The target is a bacterial L-2-amino-thiazoline-4-carboxylic acid hydrolase.

Target sequence: MIMNNDFEEQWIAKLHHGLIKIGKEYLYDEIEKSIRNDDPVDWSQKLMNFLSQRLTEEEIKQVMCSCACLTPKDNLKHIREEYTRTKDIQHVHNLLQQQFESFIREYKNLDDDQIDFLRENGWGMAGKLDGNVIYATKIPKEFHKYFAEKDERKKQYYYCHCPRIRETILENRFIDLQYCYCGAGFYKDIWEYITQGDVQVEVLESILKGDKYCKIAIYL

Starting minibinder sequence: MEEAVAEMKRVQREIFQAHKDLPEPTDEFLEEMREALLEVARKYADYEEELEEKVESAIAEVIMLANM

Here is the predicted structure of the unmutated complex.
Amino acid sequence: MIMNNDFEEQWIAKLHHGLIKIGKEYLYDEIEKSIRNDDPVDWSQKLMNFLSQRLTEEEIKQVMCSCACLTPKDNLKHIREEYTRTKDIQHVHNLLQQQFESFIREYKNLDDDQIDFLRENGWGMAGKLDGNVIYATKIPKEFHKYFAEKDERKKQYYYCHCPRIRETILENRFIDLQYCYCGAGFYKDIWEYITQGDVQVEVLESILKGDKYCKIAIYL
Amino acid sequence: MEEAVAEMKRVQREIFQAHKDLPEPTDEFLEEMREALLEVARKYADYEEELEEKVESAIAEVIMLANM
């Protein structure tokens, strides 16, 4: 597993920020001192063990959500403005879905039937809205290889988006499930930008736990 | 500004089409896209700085959606 030094530095900075947000910045210095390691997978496992001994489950989820890859919000500004104007969650969900479909069709070279499948089953950025809760299923990172593959371990490899743990799937190494909240933070960040409010997320299903997909609930 | 944005969108579509079989963006793909879009931005001196910001936003969006 090879990780970019810029990616690692940015991830560590997000971890630090997450600890500040829960009022436990003092743990950052202990992490820097006690669990430095050259192997990102071993470091990540030591980190999760360290956190589990000192933080509540909810605190761990919040810290891990802070480590998500953040996105520039220019492309979401119109959607935020529409939410501010209307306070209509269904309307802004429709806008987000339209933006997702337009992009993914070109980027993954998908046909209409594949787009219909994603929309109907809540796969992708916008997910499926049910009242004030969104249920989103992550799409496979290597979409076409995933659907063509018969070997379950290789399917999980093609599905997984996390560069830190993806290679470990082929090596059958243990990864702490709470680590998946780093991926769920993507949705938290987007909806907090749109609504300008506090948004909670929950990992409902994870391939690391043996589930068929990674499914996240976003509580609006 | 509208003419510049339209040209950038055309260039972006051409690059997507040329690489439609890639499973995920590579550094080479992202750099090709950035350079092509910056070339468009440089044609419109009055808006060049604003267009350069749009180029970086387009690159970031590709990265974001590849990570979904």

All structures and binding effects described here come from computation, and none has been measured.

## Variant 1: positions 16, 25 and 68

The starting binder, the first working design, receives Phe16 to Ile, Pro25 to Tyr and Met68 to His. Predicted binding is reduced, so the edits are dropped. Neither binder can be placed reliably on the target, and contacts cannot explain the difference.

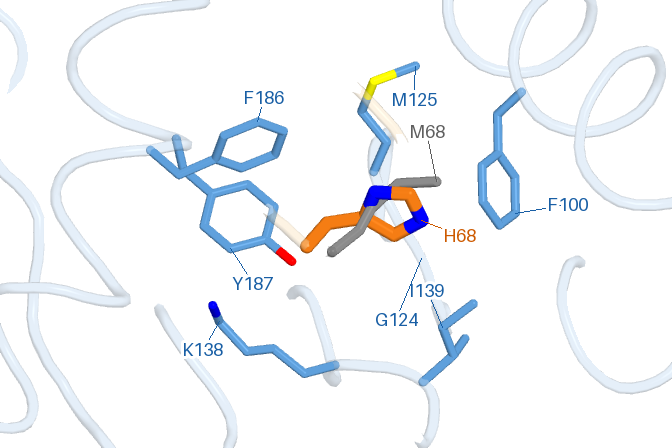
Binder Met68 to His near target Phe100, Met125 and Ile139, with the old side chain gray, the new one orange and target residues blue. The close-ups each come from a single predicted structure, whose polar contacts are dashed; the text goes by what most predictions agree on, which may be fewer bonds.

## Variant 2: positions 48, 64 and 68

Combining Glu48 to Pro, Met64 to Glu and Met68 to Thr is computed to be unfavorable. Proline may disturb the binder's third helix, but the binding geometry is too uncertain to assign a cause.

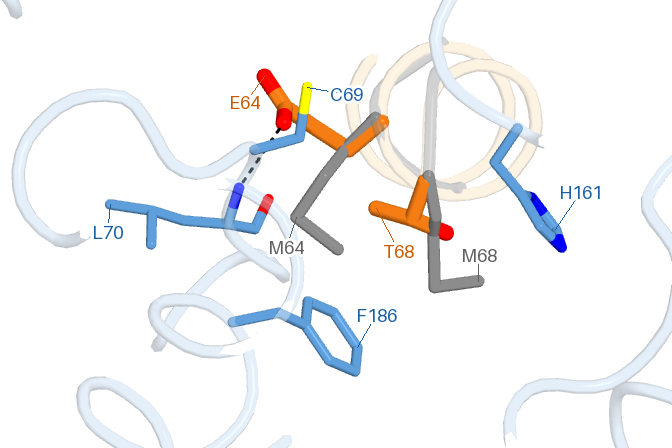
Met68 to Thr and Met64 to Glu near target Cys69, His161 and Phe186, with the old binder laid onto the new pose.

## Variant 3: position 64

Met64 to Glu alone gives a predicted loss, and the starting sequence remains the working design. There is still no dependable model of the complex, though the result suggests that this position prefers a nonpolar side chain to a carboxylate.

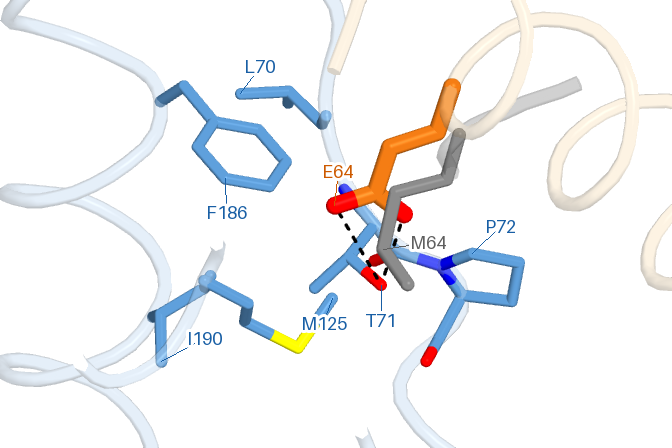
Met64 to Glu near target Met125, Phe186 and Ile190.

## Variant 4: positions 16, 65 and 68

The edits are Phe16 to Leu, Leu65 to Phe and Met68 to Trp. Predicted binding is greatly improved, and this becomes the working design.

The binder now takes a well-defined position. Leu16, in its first helix, rests against target Phe103 and Tyr107. Phe65, in the third helix, meets target Leu96, Gln99, Phe100, Phe103 and Met125, while the terminal Trp68 reaches target Phe100, Ile104, Lys108, Ile139, Phe143 and His161. Covering this largely hydrophobic surface plausibly anchors the binder, although the three contributions cannot be separated here.

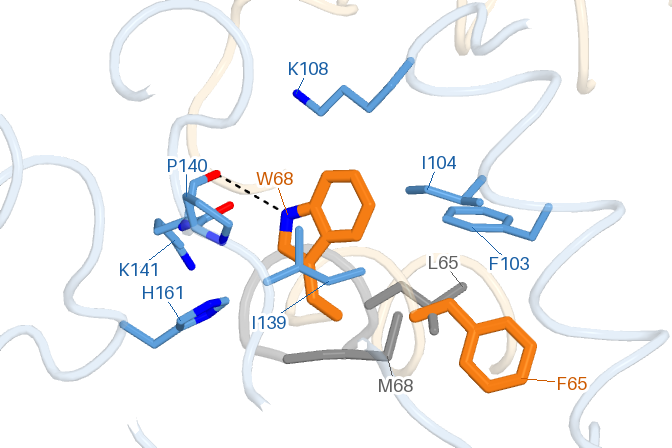
Met68 to Trp and Leu65 to Phe with target Phe103, Ile104, Ile139 and His161.

## Variant 5: positions 20, 22 and 60

With Lys20 to Glu, Leu22 to Ile and Ala60 to Arg, the modelled interface deteriorates sharply. In the loop after the binder's first helix, position 20 loses a backbone hydrogen bond to target Lys108, while Ile22 gains one to target Tyr107. Arg60 forms a salt bridge with target Asp74 but gives up alanine's contact with target Asn75. The new polar bonds apparently do not make up for the disturbance, and the working design stands.

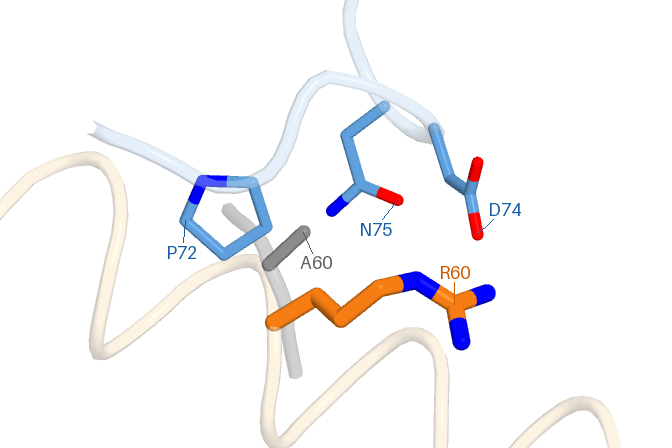
Ala60 to Arg beside target Pro72, Asp74 and Asn75.

## Variant 6: positions 23, 63 and 68

Pro23 to Glu, Ile63 to Gln and Trp68 to Phe together produce a large predicted loss. Glu23 pairs with target Arg166 but lies near the like-charged target Glu142. Gln63 abandons isoleucine's packing against target Thr71 and Pro72, and Phe68 moves from the tryptophan's site toward target Met125, Phe186, Tyr187 and Ile190. Lost nonpolar packing may contribute, and none of the edits is kept.

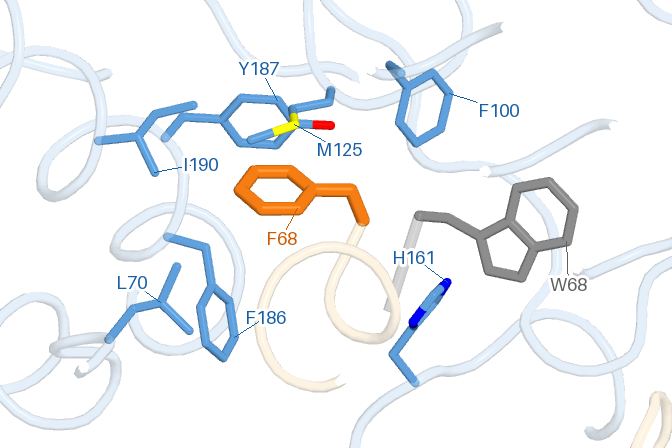
Trp68 to Phe among target Met125, Phe186, Tyr187 and Ile190.

## Variant 7: positions 57, 60 and 66

A variant carrying Ser57 to Leu, Ala60 to Ser and Ala66 to Val, all in the third helix, is expected to be a much weaker binder. Leu57 settles against target Asp74, Ser60 hydrogen-bonds to target Asn75, and Val66 adds target Phe103. However, binder Glu61 loses target Asn75, and binder Met64 loses target Lys73 and Ile190. Enlarging three small residues may change how the helix seats.

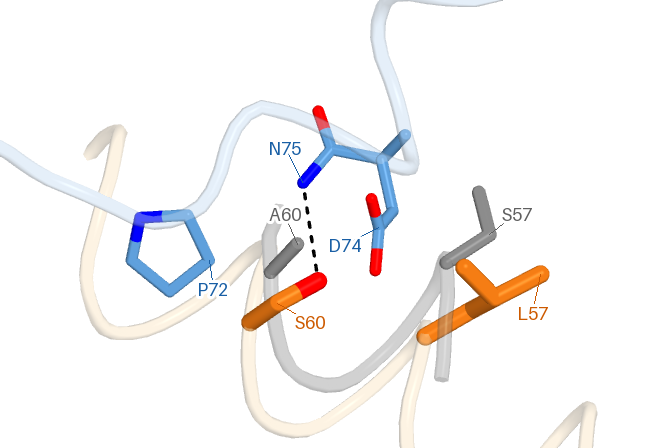
Ala60 to Ser and Ser57 to Leu beside target Pro72, Asp74 and Asn75.

## Variant 8: position 65

Reverting Phe65 to Leu reduces predicted binding. Leucine keeps target Phe103 and picks up Tyr107, but no longer reaches the target's Leu96, Gln99, Phe100 or Met125. This single edit isolates the value of phenylalanine, whose broad ring probably covers the aromatic patch more fully. Phe65 stays.

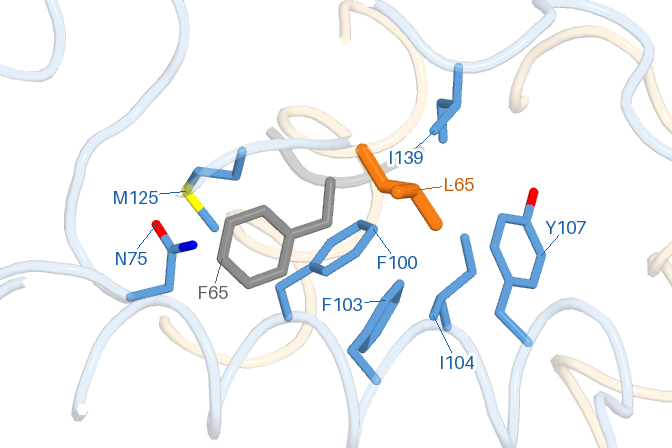
Phe65 to Leu with target Phe100, Phe103, Tyr107 and Met125.

## Variant 9: positions 57, 65 and 68

Here Phe65 to Leu is joined by Ser57 to Thr and Trp68 to Ile. The combination is computed to be strongly unfavorable. Thr57 touches target Asp74, but Leu65 holds only target Phe103. Ile68 keeps target Phe100 and Ile139 and adds Phe186, while losing Ile104, Lys108 and Phe143. Removing both rings likely leaves the hydrophobic surface poorly filled.

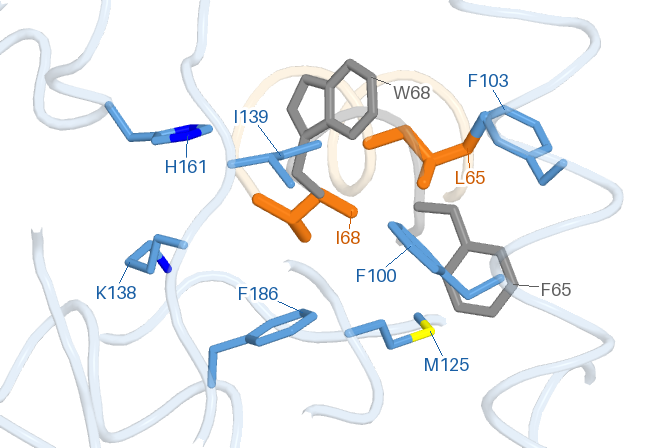
Trp68 to Ile and Phe65 to Leu with target Phe100, Phe103, Ile139 and Phe186.

## Variant 10: positions 64, 65 and 68

After Met64 to Arg, Phe65 to Tyr and Trp68 to Phe, predicted binding falls steeply. Arg64 gives up methionine's contacts with target Leu76 and Ile190 and hydrogen-bonds to target Asn75 and the Pro72 backbone. Tyr65 loses target Leu96 and Gln99. Phe68 gains a backbone hydrogen bond with target Ile139 but lies against only target Met125. The polar bonds seem a poor exchange for the packing, and variant 4 remains the working design.

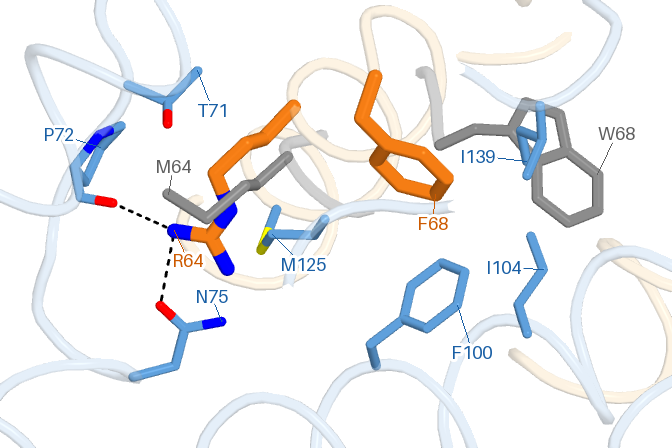
Trp68 to Phe and Met64 to Arg with target Pro72, Asn75, Met125 and Ile139.

## Variant 11: position 61

The single edit Glu61 to Leu brings a predicted gain and is carried forward. Leucine retains glutamate's contacts with target Asn75 and Phe103 and adds target Gln99. Its neighbors adjust: binder Met64 gains target Met125 and Phe186, and binder Phe65 exchanges target Leu96 and Gln99 for Ile104. Beside an aromatic ring, leucine probably serves better than a carboxylate, which is costly to remove from water.

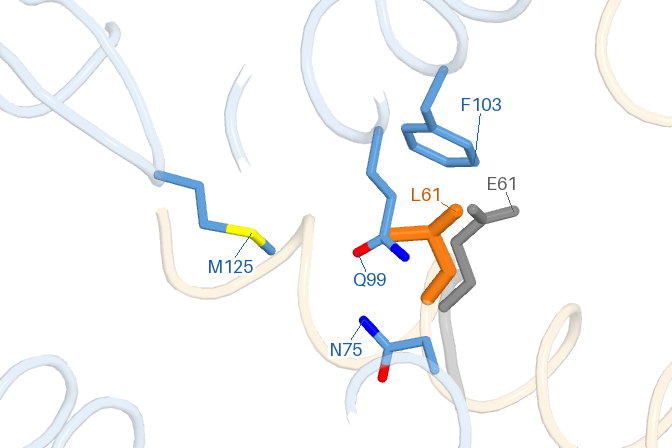
Glu61 to Leu beside target Asn75, Gln99 and Phe103.

## Variant 12: positions 16, 23 and 68

The next edits are Leu16 to Phe, Pro23 to Glu and Trp68 to Met. The modelled interface improves, and all three enter the working design.

Phe16 adds target Glu106 to leucine's contacts. Where proline met only target Glu142, Glu23 also forms a salt bridge with target Lys108 and hydrogen bonds to the backbone of target Phe143, His144 and Lys145. These residues begin a helix, where free amide groups typically suit a carboxylate. Met68 fits against target Phe100, Gly124, Met125 and Ile139, and its backbone bonds to target Ile139 and Tyr187 in place of His161.

No single edit can take the credit. Glu23 had other partners in variant 6, so its role appears to depend on context.

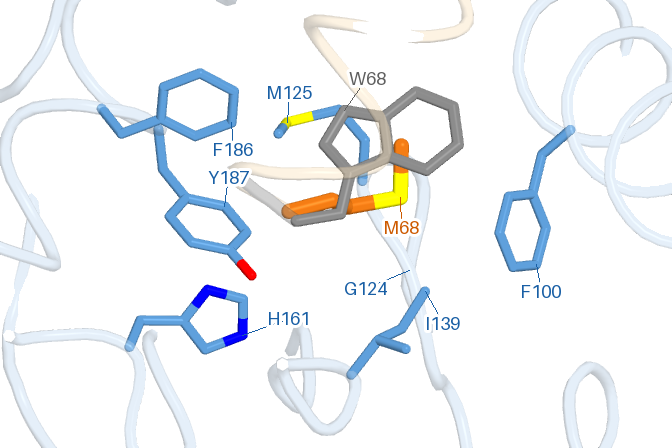
Trp68 to Met among target Phe100, Gly124, Met125, Ile139 and Tyr187.

## Variant 13: positions 16, 29 and 61

Phe16 to Ile, Phe29 to Met and Leu61 to Glu lower predicted binding. Ile16 loses target Glu106, position 29 in the second helix loses a marginal contact with target Tyr107, and Glu61 loses target Gln99. Binder Glu23 also sheds its bonds to target His144 and Lys145. Given variant 11, the reversal at 61 is a likely contributor.

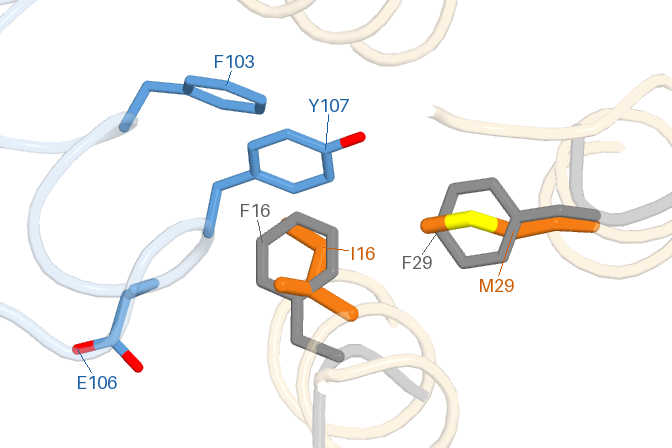
Phe16 to Ile and Phe29 to Met near target Phe103, Glu106 and Tyr107.

## Variant 14: positions 23, 57 and 61

Introducing Glu23 to Asn, Ser57 to Leu and Leu61 to Ser causes a large predicted loss. Neutral Asn23 touches only target Glu142, with no salt bridge or hydrogen bonds. Leu57 shifts from target Asn75 to Asp74, and Ser61 falls short of target Gln99 and Phe103. Weakening a polar and a nonpolar anchor together may explain the size of the effect.

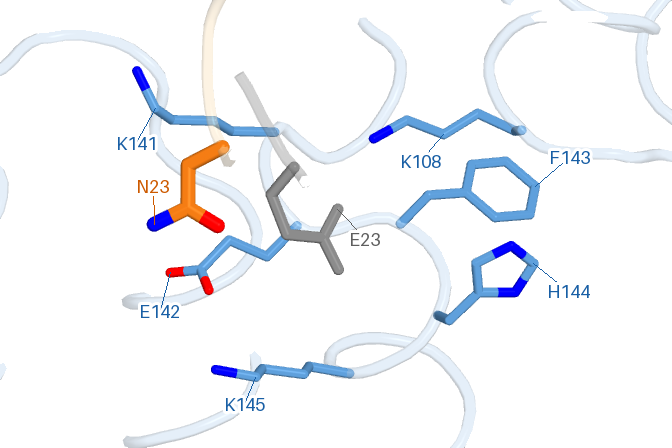
Glu23 to Asn near target Lys108, Glu142, His144 and Lys145.

## Variant 15: position 24

Glu24 to Arg leaves predicted binding essentially unchanged, and the working design keeps glutamate. A salt bridge with target Lys141 gives way to neighboring like charges, though the side chains still touch. That bridge may be worth little, or new packing by binder Met64 and Met68 may offset its loss.

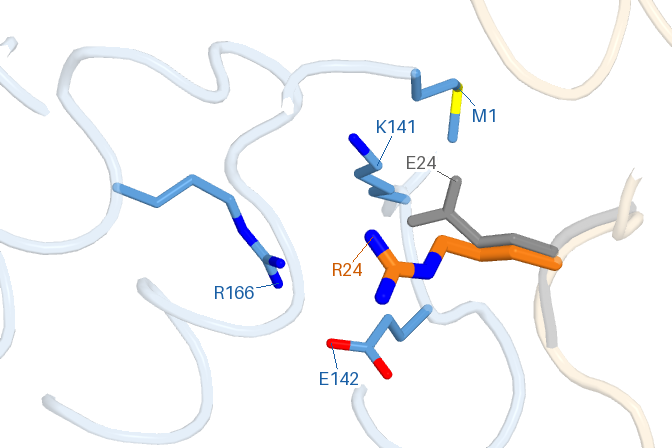
Glu24 to Arg near target Lys141, Glu142 and Arg166.

## Variant 16: positions 23, 61 and 67

With Glu23 to Asp, Leu61 to Phe and Asn67 to His, the design is expected to be a weaker binder. Phe61 adds target Phe100 and Met125, although binder Phe65 loses that same Phe100. His67 adds target Cys69 and a backbone hydrogen bond to target Lys138. Asp23 keeps its charge but loses glutamate's salt bridge and hydrogen bonds, sitting beside the acidic target Glu142. It may be too short to reach those partners.

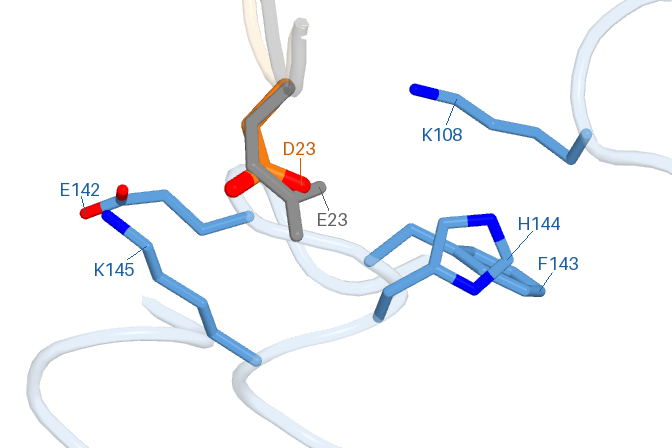
Glu23 to Asp near target Lys108, Glu142, His144 and Lys145.

## Variant 17: positions 23, 24 and 65

The set Glu23 to Trp, Glu24 to Asp and Phe65 to Tyr is computed to be highly unfavorable. Trp23 lies against target Ile104, Lys108, Leu110, Ile139 and Phe143 but cannot reproduce the carboxylate's bonds. Asp24 preserves the salt bridge with target Lys141, while Tyr65 retains only target Phe100 and Phe103. The whole binder shifts, perhaps because tryptophan takes over surface that binder Phe65 had occupied.

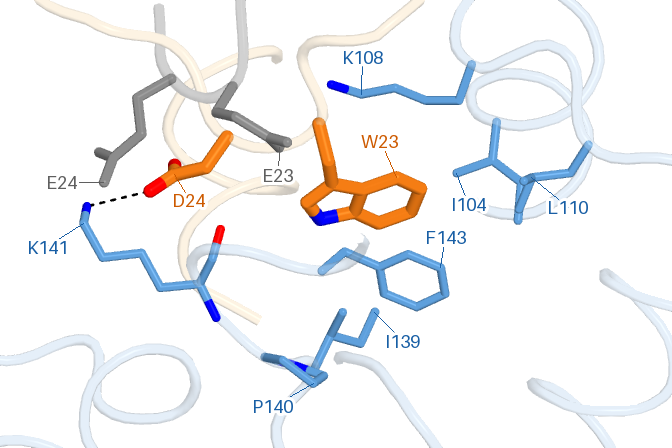
Glu23 to Trp and Glu24 to Asp with target Ile104, Lys108, Ile139 and Lys141.

## The preferred design

Variant 12 is the best overall, with predicted binding far above that of the start. Because positions 16 and 68 return to their original residues, its net edits are Pro23 to Glu, Glu61 to Leu and Leu65 to Phe.

Final sequence: MEEAVAEMKRVQREIFQAHKDLEEPTDEFLEEMREALLEVARKYADYEEELEEKVESAIALVIMFANM

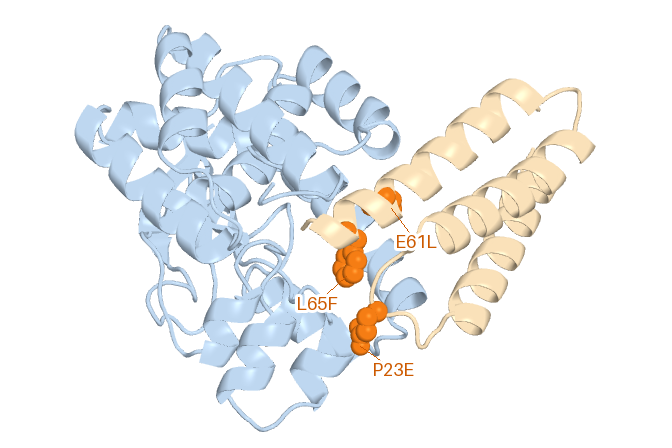
The final complex, with the target pale blue, the binder pale orange and the side chains that differ from the start as orange spheres.

The predictions favor a hydrophobic face on the binder's third helix, set against the surface around target Phe100 and Phe103. Single edits support Phe over Leu at 65, Leu over Glu at 61 and Met over Glu at 64. Binder Phe16, Ile63 and Met68 extend this packing, though the evidence for them comes from combined edits. In the binder's loop, the models favor Glu23 when it can reach target Lys108 and the backbone of Phe143 to Lys145, whereas position 24 tolerates either charge.

The predictions disfavor charged or small polar residues at 61 and charged residues at 64. With less certainty, because other edits accompany them, they also argue against enlarging Ala60, placing Gln at 63, Tyr at 65 or Phe at 68, and replacing Glu23 with Asp, Asn or Trp. Across the series, an added hydrogen bond or salt bridge seldom brings a predicted gain when nonpolar packing is lost along with it.